# Mutating an antibody Fv against a Planctomycetia carrier domain

The starting design is an antibody Fv that sits against a mostly helical face of its target, a carrier domain-containing protein from Planctomycetia. All structures and outcomes described here are computed predictions, and none comes from an experiment.

Target sequence: MIPSPTAPDDLAAAMPAVVDLIRSVSEKARTRIIQPETLLLEELALDSLDMVRVVMLMEDRHGVSIDLDEVADMRTAGDVARSLAREARAAA

Starting design: VH: QVQLVQSGAEVKKPGASVKVSCKASGYSFLMNDINWVRQAPGQGLEWMGEINASDGDTYYDEKFQGRVTMTRDTSISTAYMELSRLRSDDTAVYYCARSFPLLRLGFDYWGQGTTVTVSS VL: DIQMTQSPSFLSASVGDRVTITCRASQSIYDYLAWYQQKPEKAPKRLIYKASTLRSGVPSRFSGSGSGTEFTLTISSLQPEDFATYYCQQTYSYPTTFGQGTKLEIK

In silico complex, binder last:
């Protein structure tokens, strides 16, 4: 069997970092359960300023360069994690 | 897929008002801004203003202050631009365009445009 | 308000040519500049943001450079689908403003 590599595994590996990033910009998110499907605005109340801060912290802490065009289309914590995983792989 | 669909063409007399709609789909409407840009025949692009879809805050170019009102209805993901006291030099194609607040990247998706003709 | 001045306003070129369009800002806008392509009767399409970052899906023959007050859009080998009007936009401060456009036509 040749498993499809790694998008779920890459996502799962990136999620702890993304949870930490989200909680560092939002007090409301600190006690929330955050899963890949968790909605950034509707469930975590992250606004556009919070998202800019998440992206800037992600670049600073993880040494990646995020495609800033993606930010406008991020809906879930998983969207952030997929972006981190992709750019961490590209930076390696 | 991100899409901005605008209302149909309008013909108006001087002194009237026009209200153009812009229905958004395929993205988080509340996370983004909607900008309004017009283009007179044979001319360049002219920014009119923006509205933040989440809180409804607006920023207008001084040129249009007092004549333009930008609103949105979050329940149907639709933005509106109303221009009052129309005159012939308001004849133009009016576009809505999406931007992400604070990143200063310009406008990534545009509506198809709405032609407004002002003639006596 | 920050004025954006493009040069040339009109450019005639052949397929395969290297084309350069210049945009000047009336004051520093750092790298907050976007480039757009507009074909007749169509909405503009953003090609470049932050002076030099190509939008995903834009052909690599397009490139942008510059910072401060002077910026260029370069098309390294002109293709038939590249004949259009090009606009720069400063995205630094309100009101955001566009250059007057550069119409690129086939020679």
């Amino acid at each position: 069997m040749i498993p499809s590599p790694t998008a779920p595994d890459d996502l799962a590996a990136a999620m702890p970092a993304v949870v930490d990033l989200i909680r560092s910009v939002s007090e409301k998110a600190r006690t929330r359960i955050i899963q890949p499907e968790t909605l950034l605005l509707e469930e975590l109340a992250l606004d556009s300023l919070d998202m800019v801060r998440v992206v800037m912290l992600m670049e600073d802490r993880h040494g990646v360069s995020i495609d800033l065009d993606e930010v406008a289309d991020m809906r879930t914590a998983g969207d952030v994690a997929r972006s981190l995983a992709r750019e961490a792989r590209a930076a390696a | 897929q991100v899409q901005l669909v605008q209302s149909g063409a309008e013909v108006k007399k001087p002194g009237a008002s026009v209200k153009v709609s812009c229905k958004a789909s395929g993205y988080s409407f509340l996370m983004n801004d909607i900008n309004w840009v017009r283009q007179a025949p044979g001319q360049g692009l002219e920014w009119m203003g923006e509205i933040n879809a989440s809180d409804g805050d607006t920023y207008y170019d001084e040129k249009f202050q007092g004549r333009v009102t930008m609103t949105r209805d979050t329940s149907i993901s639709t933005a509106y631009m109303e221009l009052s006291r129309l005159r012939s030099d308001d004849t133009a194609v009016y576009y809505c365009a999406r931007s992400f607040p604070l990143l200063r990247l310009g406008f990534d998706y545009w509506g198809q445009g709405t032609t407004v003709t002002v003639s006596s | 308000d920050i004025q954006m001045t493009q040069s040339p306003s009109f450019l005639s070129a052949s397929v395969g040519d290297r084309v350069t369009i210049t945009c000047r800002a009336s004051q520093s806008i750092y790298d907050y500049l976007a480039w757009y392509q507009q074909k007749p009767e169509k909405a503009p399409k953003r090609l470049i943001y932050k002076a030099s970052t190509l939008r995903s899906g834009v052909p690599s023959r397009f490139s942008g450079s510059g910072s401060g007050t002077e910026f260029t859009l370069t098309i390294s080998s002109l293709q038939p689908e590249d004949f259009a009007t090009y606009y720069c936009q400063q995205t630094y401060s309100y009101p955001t403003t566009f250059g007057q456009g550069t119409k690129l036509e086939i020679k």

Residues are numbered sequentially along each chain, and the antibody's are marked heavy or light. In CDR-H3, heavy F100, P101, L102, L103 and L105 cover a largely hydrophobic patch made of target S48, L49, V52, L68, V71 and A72. In CDR-H1, heavy L30 and M31 lie against target L41, and heavy N32 hydrogen-bonds to the backbone of target A72.

Acidic target residues border the patch. Heavy R98 forms a salt bridge with target D73, and light R46 forms one with target D69, which also has the like charge of heavy D108 nearby. Light Y49 meets target D67 and D69.

Each design is made from the best one so far, called the template, and is compared with it. The starting design is the first template.

## 1. What follows from heavy R98K + heavy F100M + light Y49P?

The result is a large predicted loss. In the template, these residues supply the salt bridge to target D73, aromatic packing against target S48, V71 and A72, and a hydrogen bond to target D67. Lysine keeps the charge but is shorter, methionine has no ring, and proline may distort the light framework. The design cannot be placed reliably on the target, and the three effects cannot be separated.

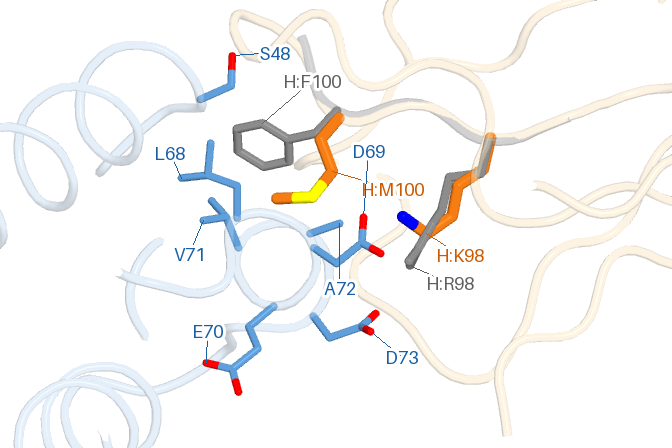
Heavy F100M and R98K are overlaid on the template's pose, with old side chains in gray, new ones in orange, and target residues including S48, V71, A72 and D73 in blue. Here and below, any dashes link polar atoms that lie close in one sampled model; the text counts only contacts that most of the models share.

## 2. How does heavy F100Y compare with the template?

It is inferior by the score. Tyrosine still rests on target S48, V71 and A72, but heavy M31 loses contact with target S48 and M51, and heavy N32 loses its hydrogen bond. Making room for the added hydroxyl may displace neighboring CDR-H1.

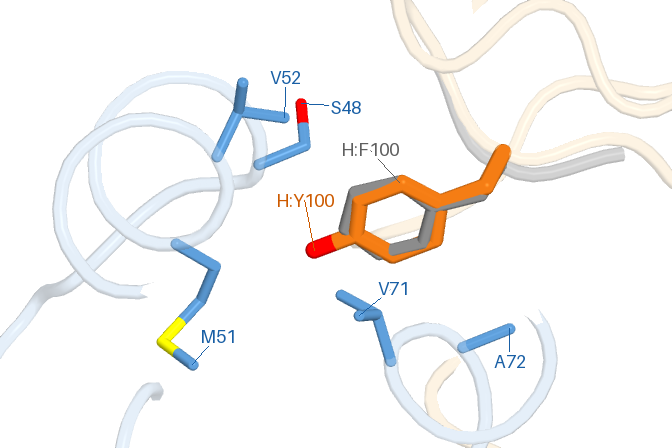
Heavy F100Y is shown with target S48, M51, V52, V71 and A72.

## 3. What does heavy G26D + heavy Y27D + heavy R98N do?

This design is far inferior by the score, with no dependable placement. Heavy G26 and Y27 originally only graze the target around R75. Asparagine cannot keep the salt bridge to target D73, and the new aspartates add negative charge near that acid. Either effect could contribute.

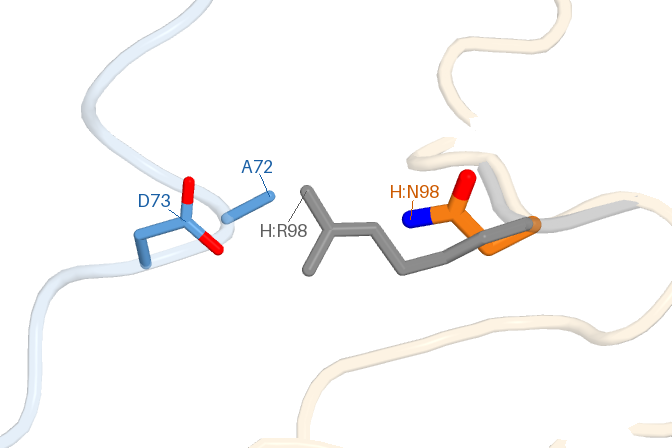
Heavy R98N is overlaid on the template's pose beside target A72 and D73.

## 4. How does heavy N32L fare?

It brings a large predicted loss. Leucine's side chain cannot hydrogen-bond to the backbone of target A72 as asparagine's does, and the modelled complex becomes uncertain. The cause could be that bond, or a poor fit of the bulkier, nonpolar side chain within CDR-H1.

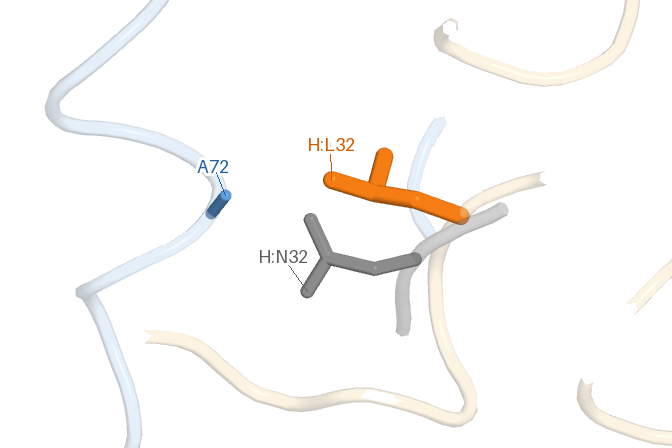
Heavy N32L appears next to target A72.

## 5. What comes of heavy S28D + heavy F100N + heavy L102I?

The predicted loss is large, and no clear binding mode emerges. Heavy S28 is peripheral in the template, while heavy F100 and L102 cover the hydrophobic patch, the latter at target L49 and V52. A small polar asparagine seems a poor substitute for the ring, though the other mutations may share responsibility.

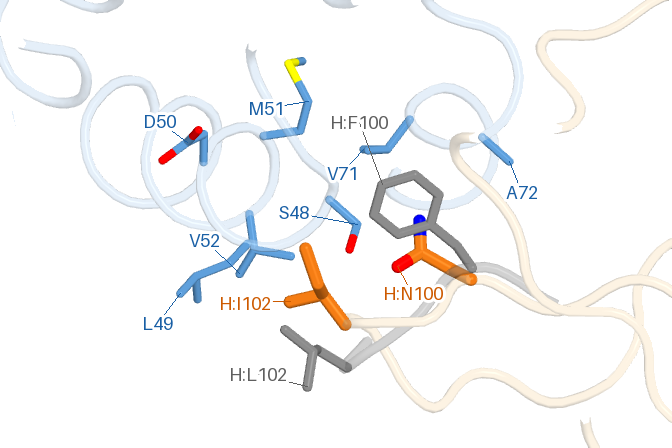
Heavy L102I and F100N are laid onto the template's pose near target S48, L49, V52, V71 and A72.

## 6. Where does heavy G26Q + heavy R98N + light Y49H stand?

By the score it is far inferior. It removes the positive charge facing target D73 and replaces the tyrosine that reaches target D67, along with a glycine at the rim. The missing salt bridge is a plausible cause, but the new contacts are too uncertain to check.

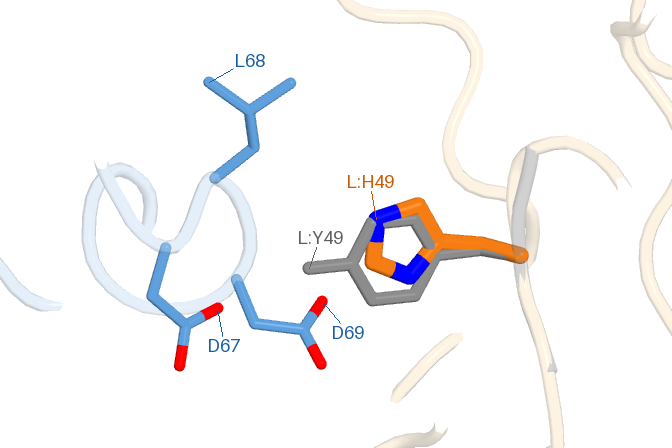
Light Y49H is overlaid on the template's pose with target D67, L68 and D69.

## 7. What is the effect of heavy N32L + heavy L102G + heavy L105P?

A large predicted loss follows, without a trustworthy pose. Glycine removes the side chain covering target L49 and V52, while proline replaces the leucine on target L68 and constrains CDR-H3. Heavy N32L is already very costly alone, so this design says little about the other two mutations.

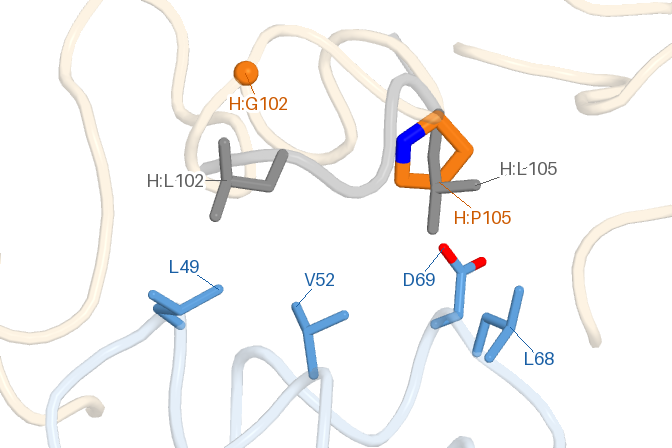
Heavy L102G and L105P are set on the template's pose beside target L49, V52, L68 and D69.

## 8. What happens with heavy M31T?

The design is far inferior by the score. The long, flexible methionine touches target L41, D47, S48 and M51, whereas the threonine design has no reliable placement. A short, branched, polar side chain probably cannot span that surface.

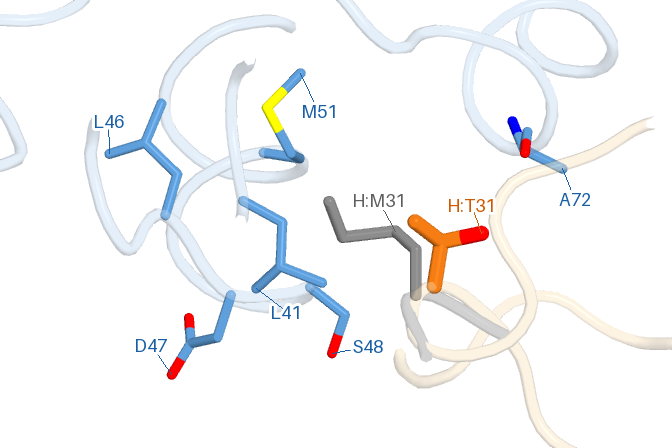
Heavy M31T is overlaid on the template's pose among target residues including L41, D47, S48 and M51.

## 9. How does heavy L30K compare?

It is about level by the score, and the template stays. Leucine lies against target L41, while lysine only brushes it. This CDR-H1 contact appears to contribute little, perhaps because it is exposed enough for a charged side chain to turn toward water.

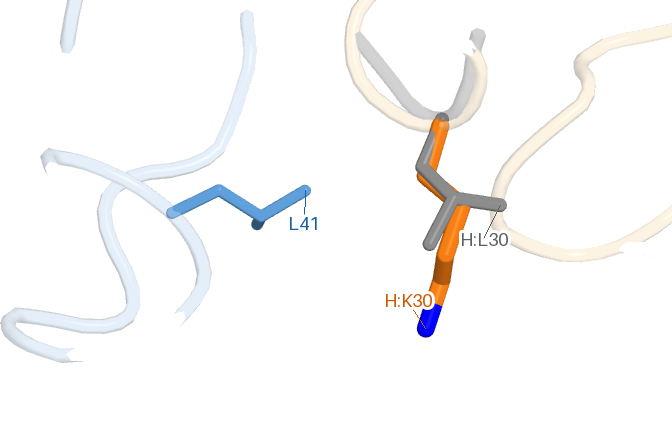
Heavy L30K is shown beside target L41.

## 10. What does heavy G26D + heavy F100Q + heavy L105R yield?

It yields a large predicted loss and an unresolved binding mode. Besides adding an acid at the rim, it replaces the ring on target V71 and A72 with an amide, and the leucine on target L68 with a charge. Burying such groups against nonpolar residues is likely unfavorable, although no mutation is isolated.

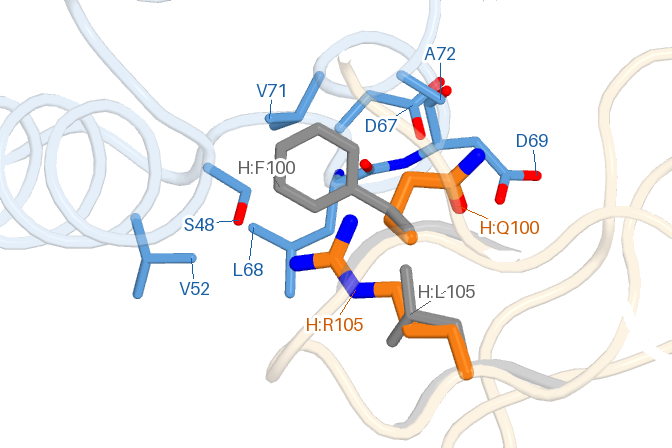
Heavy F100Q and L105R are laid onto the template's pose near target S48, L68, D69, V71 and A72.

## 11. How does heavy M31I + heavy N32Y + heavy F100L turn out?

It is far inferior by the score, and its position on the target is uncertain. Isoleucine and leucine remain hydrophobic but reshape the side chains that meet target S48, while tyrosine adds bulk beside target A72. Shape may matter as much as hydrophobicity here, but any of the three could account for the loss.

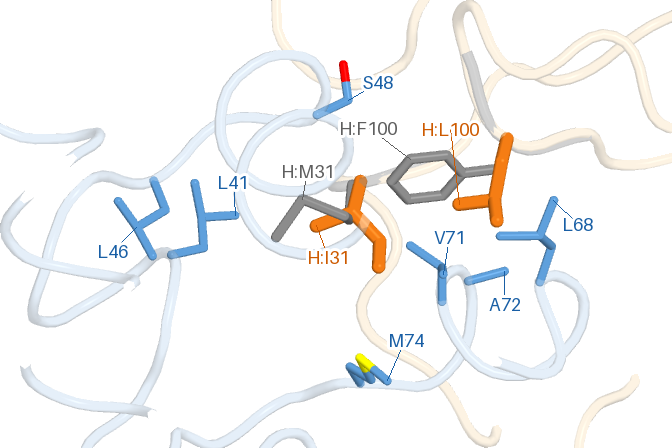
Heavy M31I and F100L are overlaid on the template's pose near target L41, S48, V71 and A72.

## 12. What does heavy R98Q do alone?

It causes a large predicted loss, leaving no dependable model of the complex. Glutamine can form hydrogen bonds, but it is neutral and shorter than arginine. This single mutation at the base of CDR-H3 is the clearest evidence that the salt bridge to target D73 matters.

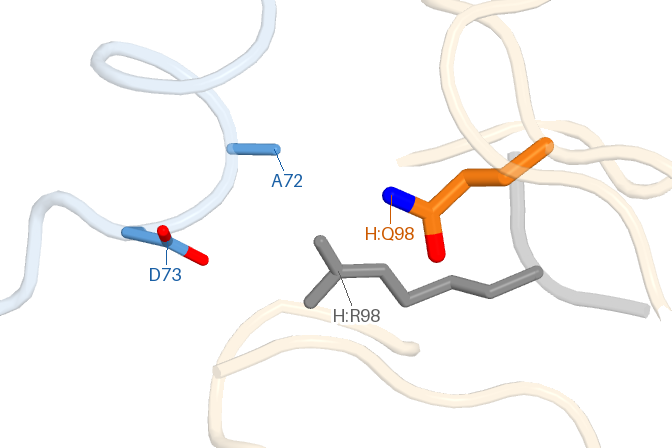
Heavy R98Q appears with target A72 and D73.

## 13. What results from heavy N32D + heavy R98L + light R55G?

The design is far inferior by the score and cannot be positioned with confidence. It gives up the bridge to target D73, puts an acid by the backbone of target A72, and removes an arginine that skims target D69. Each mutation makes the antibody more negative, which probably suits this acidic border poorly.

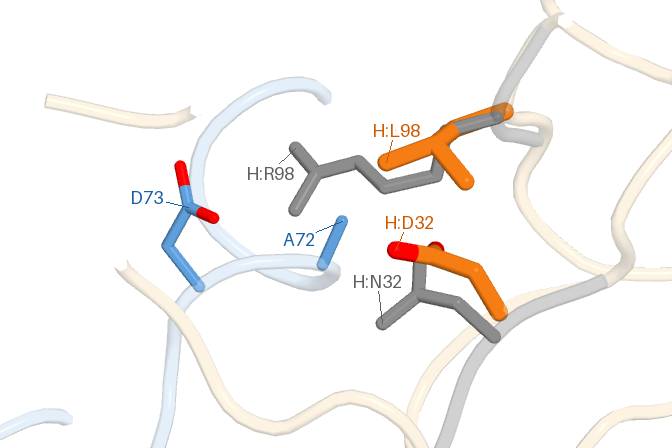
Heavy N32D and R98L are set on the template's pose next to target A72 and D73.

## 14. How does heavy N32A + heavy D33S + heavy L105I fare?

The outcome is a large predicted loss with no settled pose. Alanine removes the amide that bonds to target A72, and isoleucine changes the branching against target L68. Heavy D33 has no consistent target contact in the template but might support the loops. Their separate costs are unknown.

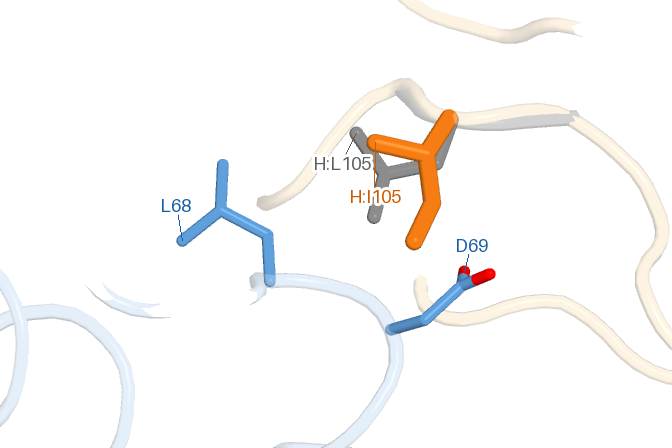
Heavy L105I is overlaid on the template's pose beside target L68 and D69.

## 15. What is the effect of light R55H?

The design is inferior by the score. In CDR-L2, arginine only grazes target D69, whereas histidine hydrogen-bonds to it, so the contacts do not explain the result. One possibility is that arginine's charge offsets the repulsion between target D69 and heavy D108, which a mostly neutral histidine would do less well.

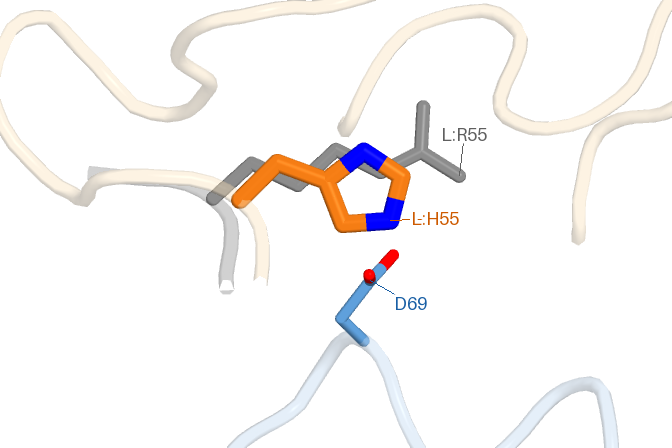
Light R55H is shown with target D69.

## 16. What comes of heavy S28T + heavy L102F + light Y94P?

This is a predicted gain, and all three mutations enter the template. Heavy F102 keeps leucine's contacts with target L49 and V52 and also reaches target S48. Heavy T28, like the serine before it, just skims target L41 and R75, and light position 94 in CDR-L3 has no lasting target contact before or after.

Wider coverage by the aromatic ring is a reasonable explanation, but no design tests it alone. The hydrogen bond from heavy N32 to target A72 also disappears, which suggests that the loss with heavy N32L involves more than that bond.

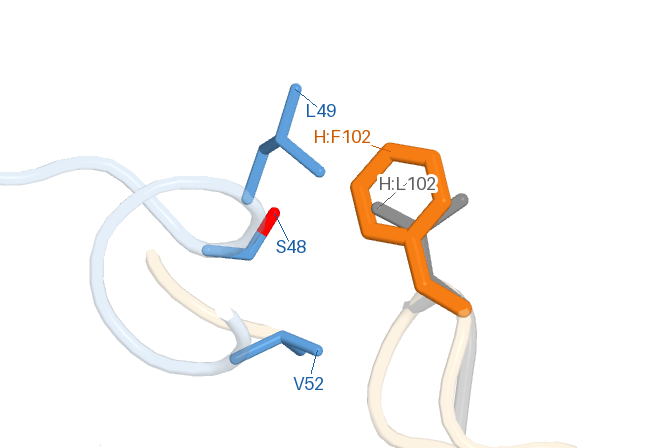
Heavy L102F is shown against target S48, L49 and V52.

## 17. How does light Y49N compare with the template?

It is superior by the score and is carried forward. The framework tyrosine hydrogen-bonds to target D67 and leans on target D69, while asparagine keeps only a glancing contact with the latter. These reduced contacts do not account for the gain. A smaller polar side chain might leave more room around target D69. Proline and histidine appear here only alongside heavy R98 mutations, so their own effects remain unknown.

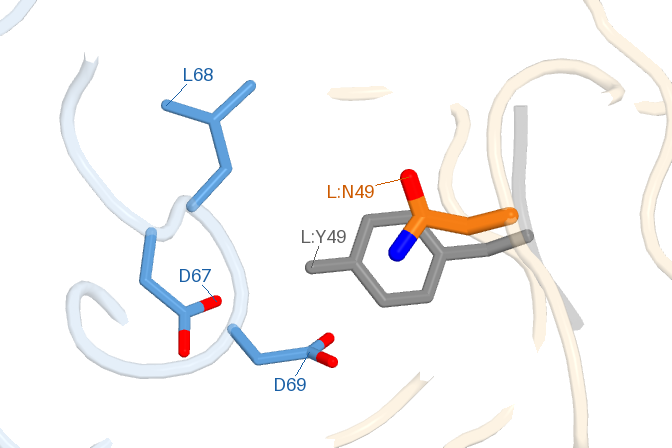
Light Y49N appears beside target D67, L68 and D69.

## The final design and what the target wants

Design 17 is the best overall and is superior to the start by the score, with a confidently modelled interface. It carries heavy S28T + heavy L102F + light Y49N + light Y94P.

Final sequence: VH: QVQLVQSGAEVKKPGASVKVSCKASGYTFLMNDINWVRQAPGQGLEWMGEINASDGDTYYDEKFQGRVTMTRDTSISTAYMELSRLRSDDTAVYYCARSFPFLRLGFDYWGQGTTVTVSS VL: DIQMTQSPSFLSASVGDRVTITCRASQSIYDYLAWYQQKPEKAPKRLINKASTLRSGVPSRFSGSGSGTEFTLTISSLQPEDFATYYCQQTYSPPTTFGQGTKLEIK

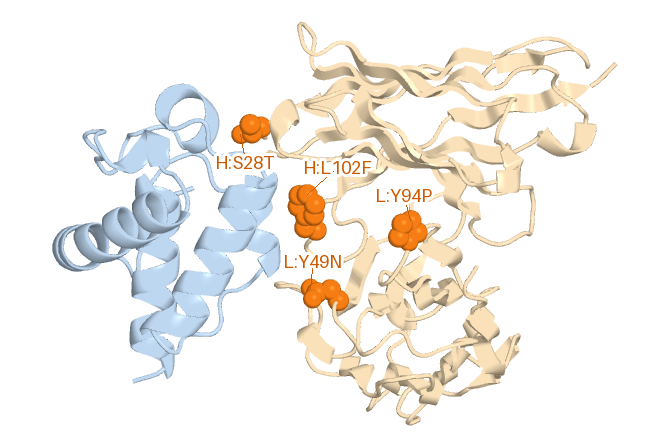
The whole final complex shows the target in pale blue, the antibody in pale orange, and side chains that differ from the start as orange spheres.

The predictions favor a hydrophobic CDR-H3 over the target's helical patch. Phenylalanine at heavy 100 covers target S48, V52, V71 and A72 in the final model, and even tyrosine is inferior there. Heavy P101, F102, L103 and L105 complete the surface, although their individual contributions are untested. In CDR-H1, the predictions favor the long methionine at heavy 31 and the compact, polar asparagine at heavy 32, while heavy 30 tolerates lysine.

Along the acidic border, they favor arginine at heavy 98 facing target D73, and arginine over histidine at light 55. Light R46, never mutated, keeps its salt bridge to target D69. At light 49, asparagine is preferred to tyrosine despite touching the target less.

The predicted losses argue against neutralizing heavy R98, shortening heavy M31 to threonine, or putting leucine at heavy 32. Polar or charged replacements in the hydrophobic stretch of CDR-H3 also look unfavorable, though that evidence comes mostly from combined mutations.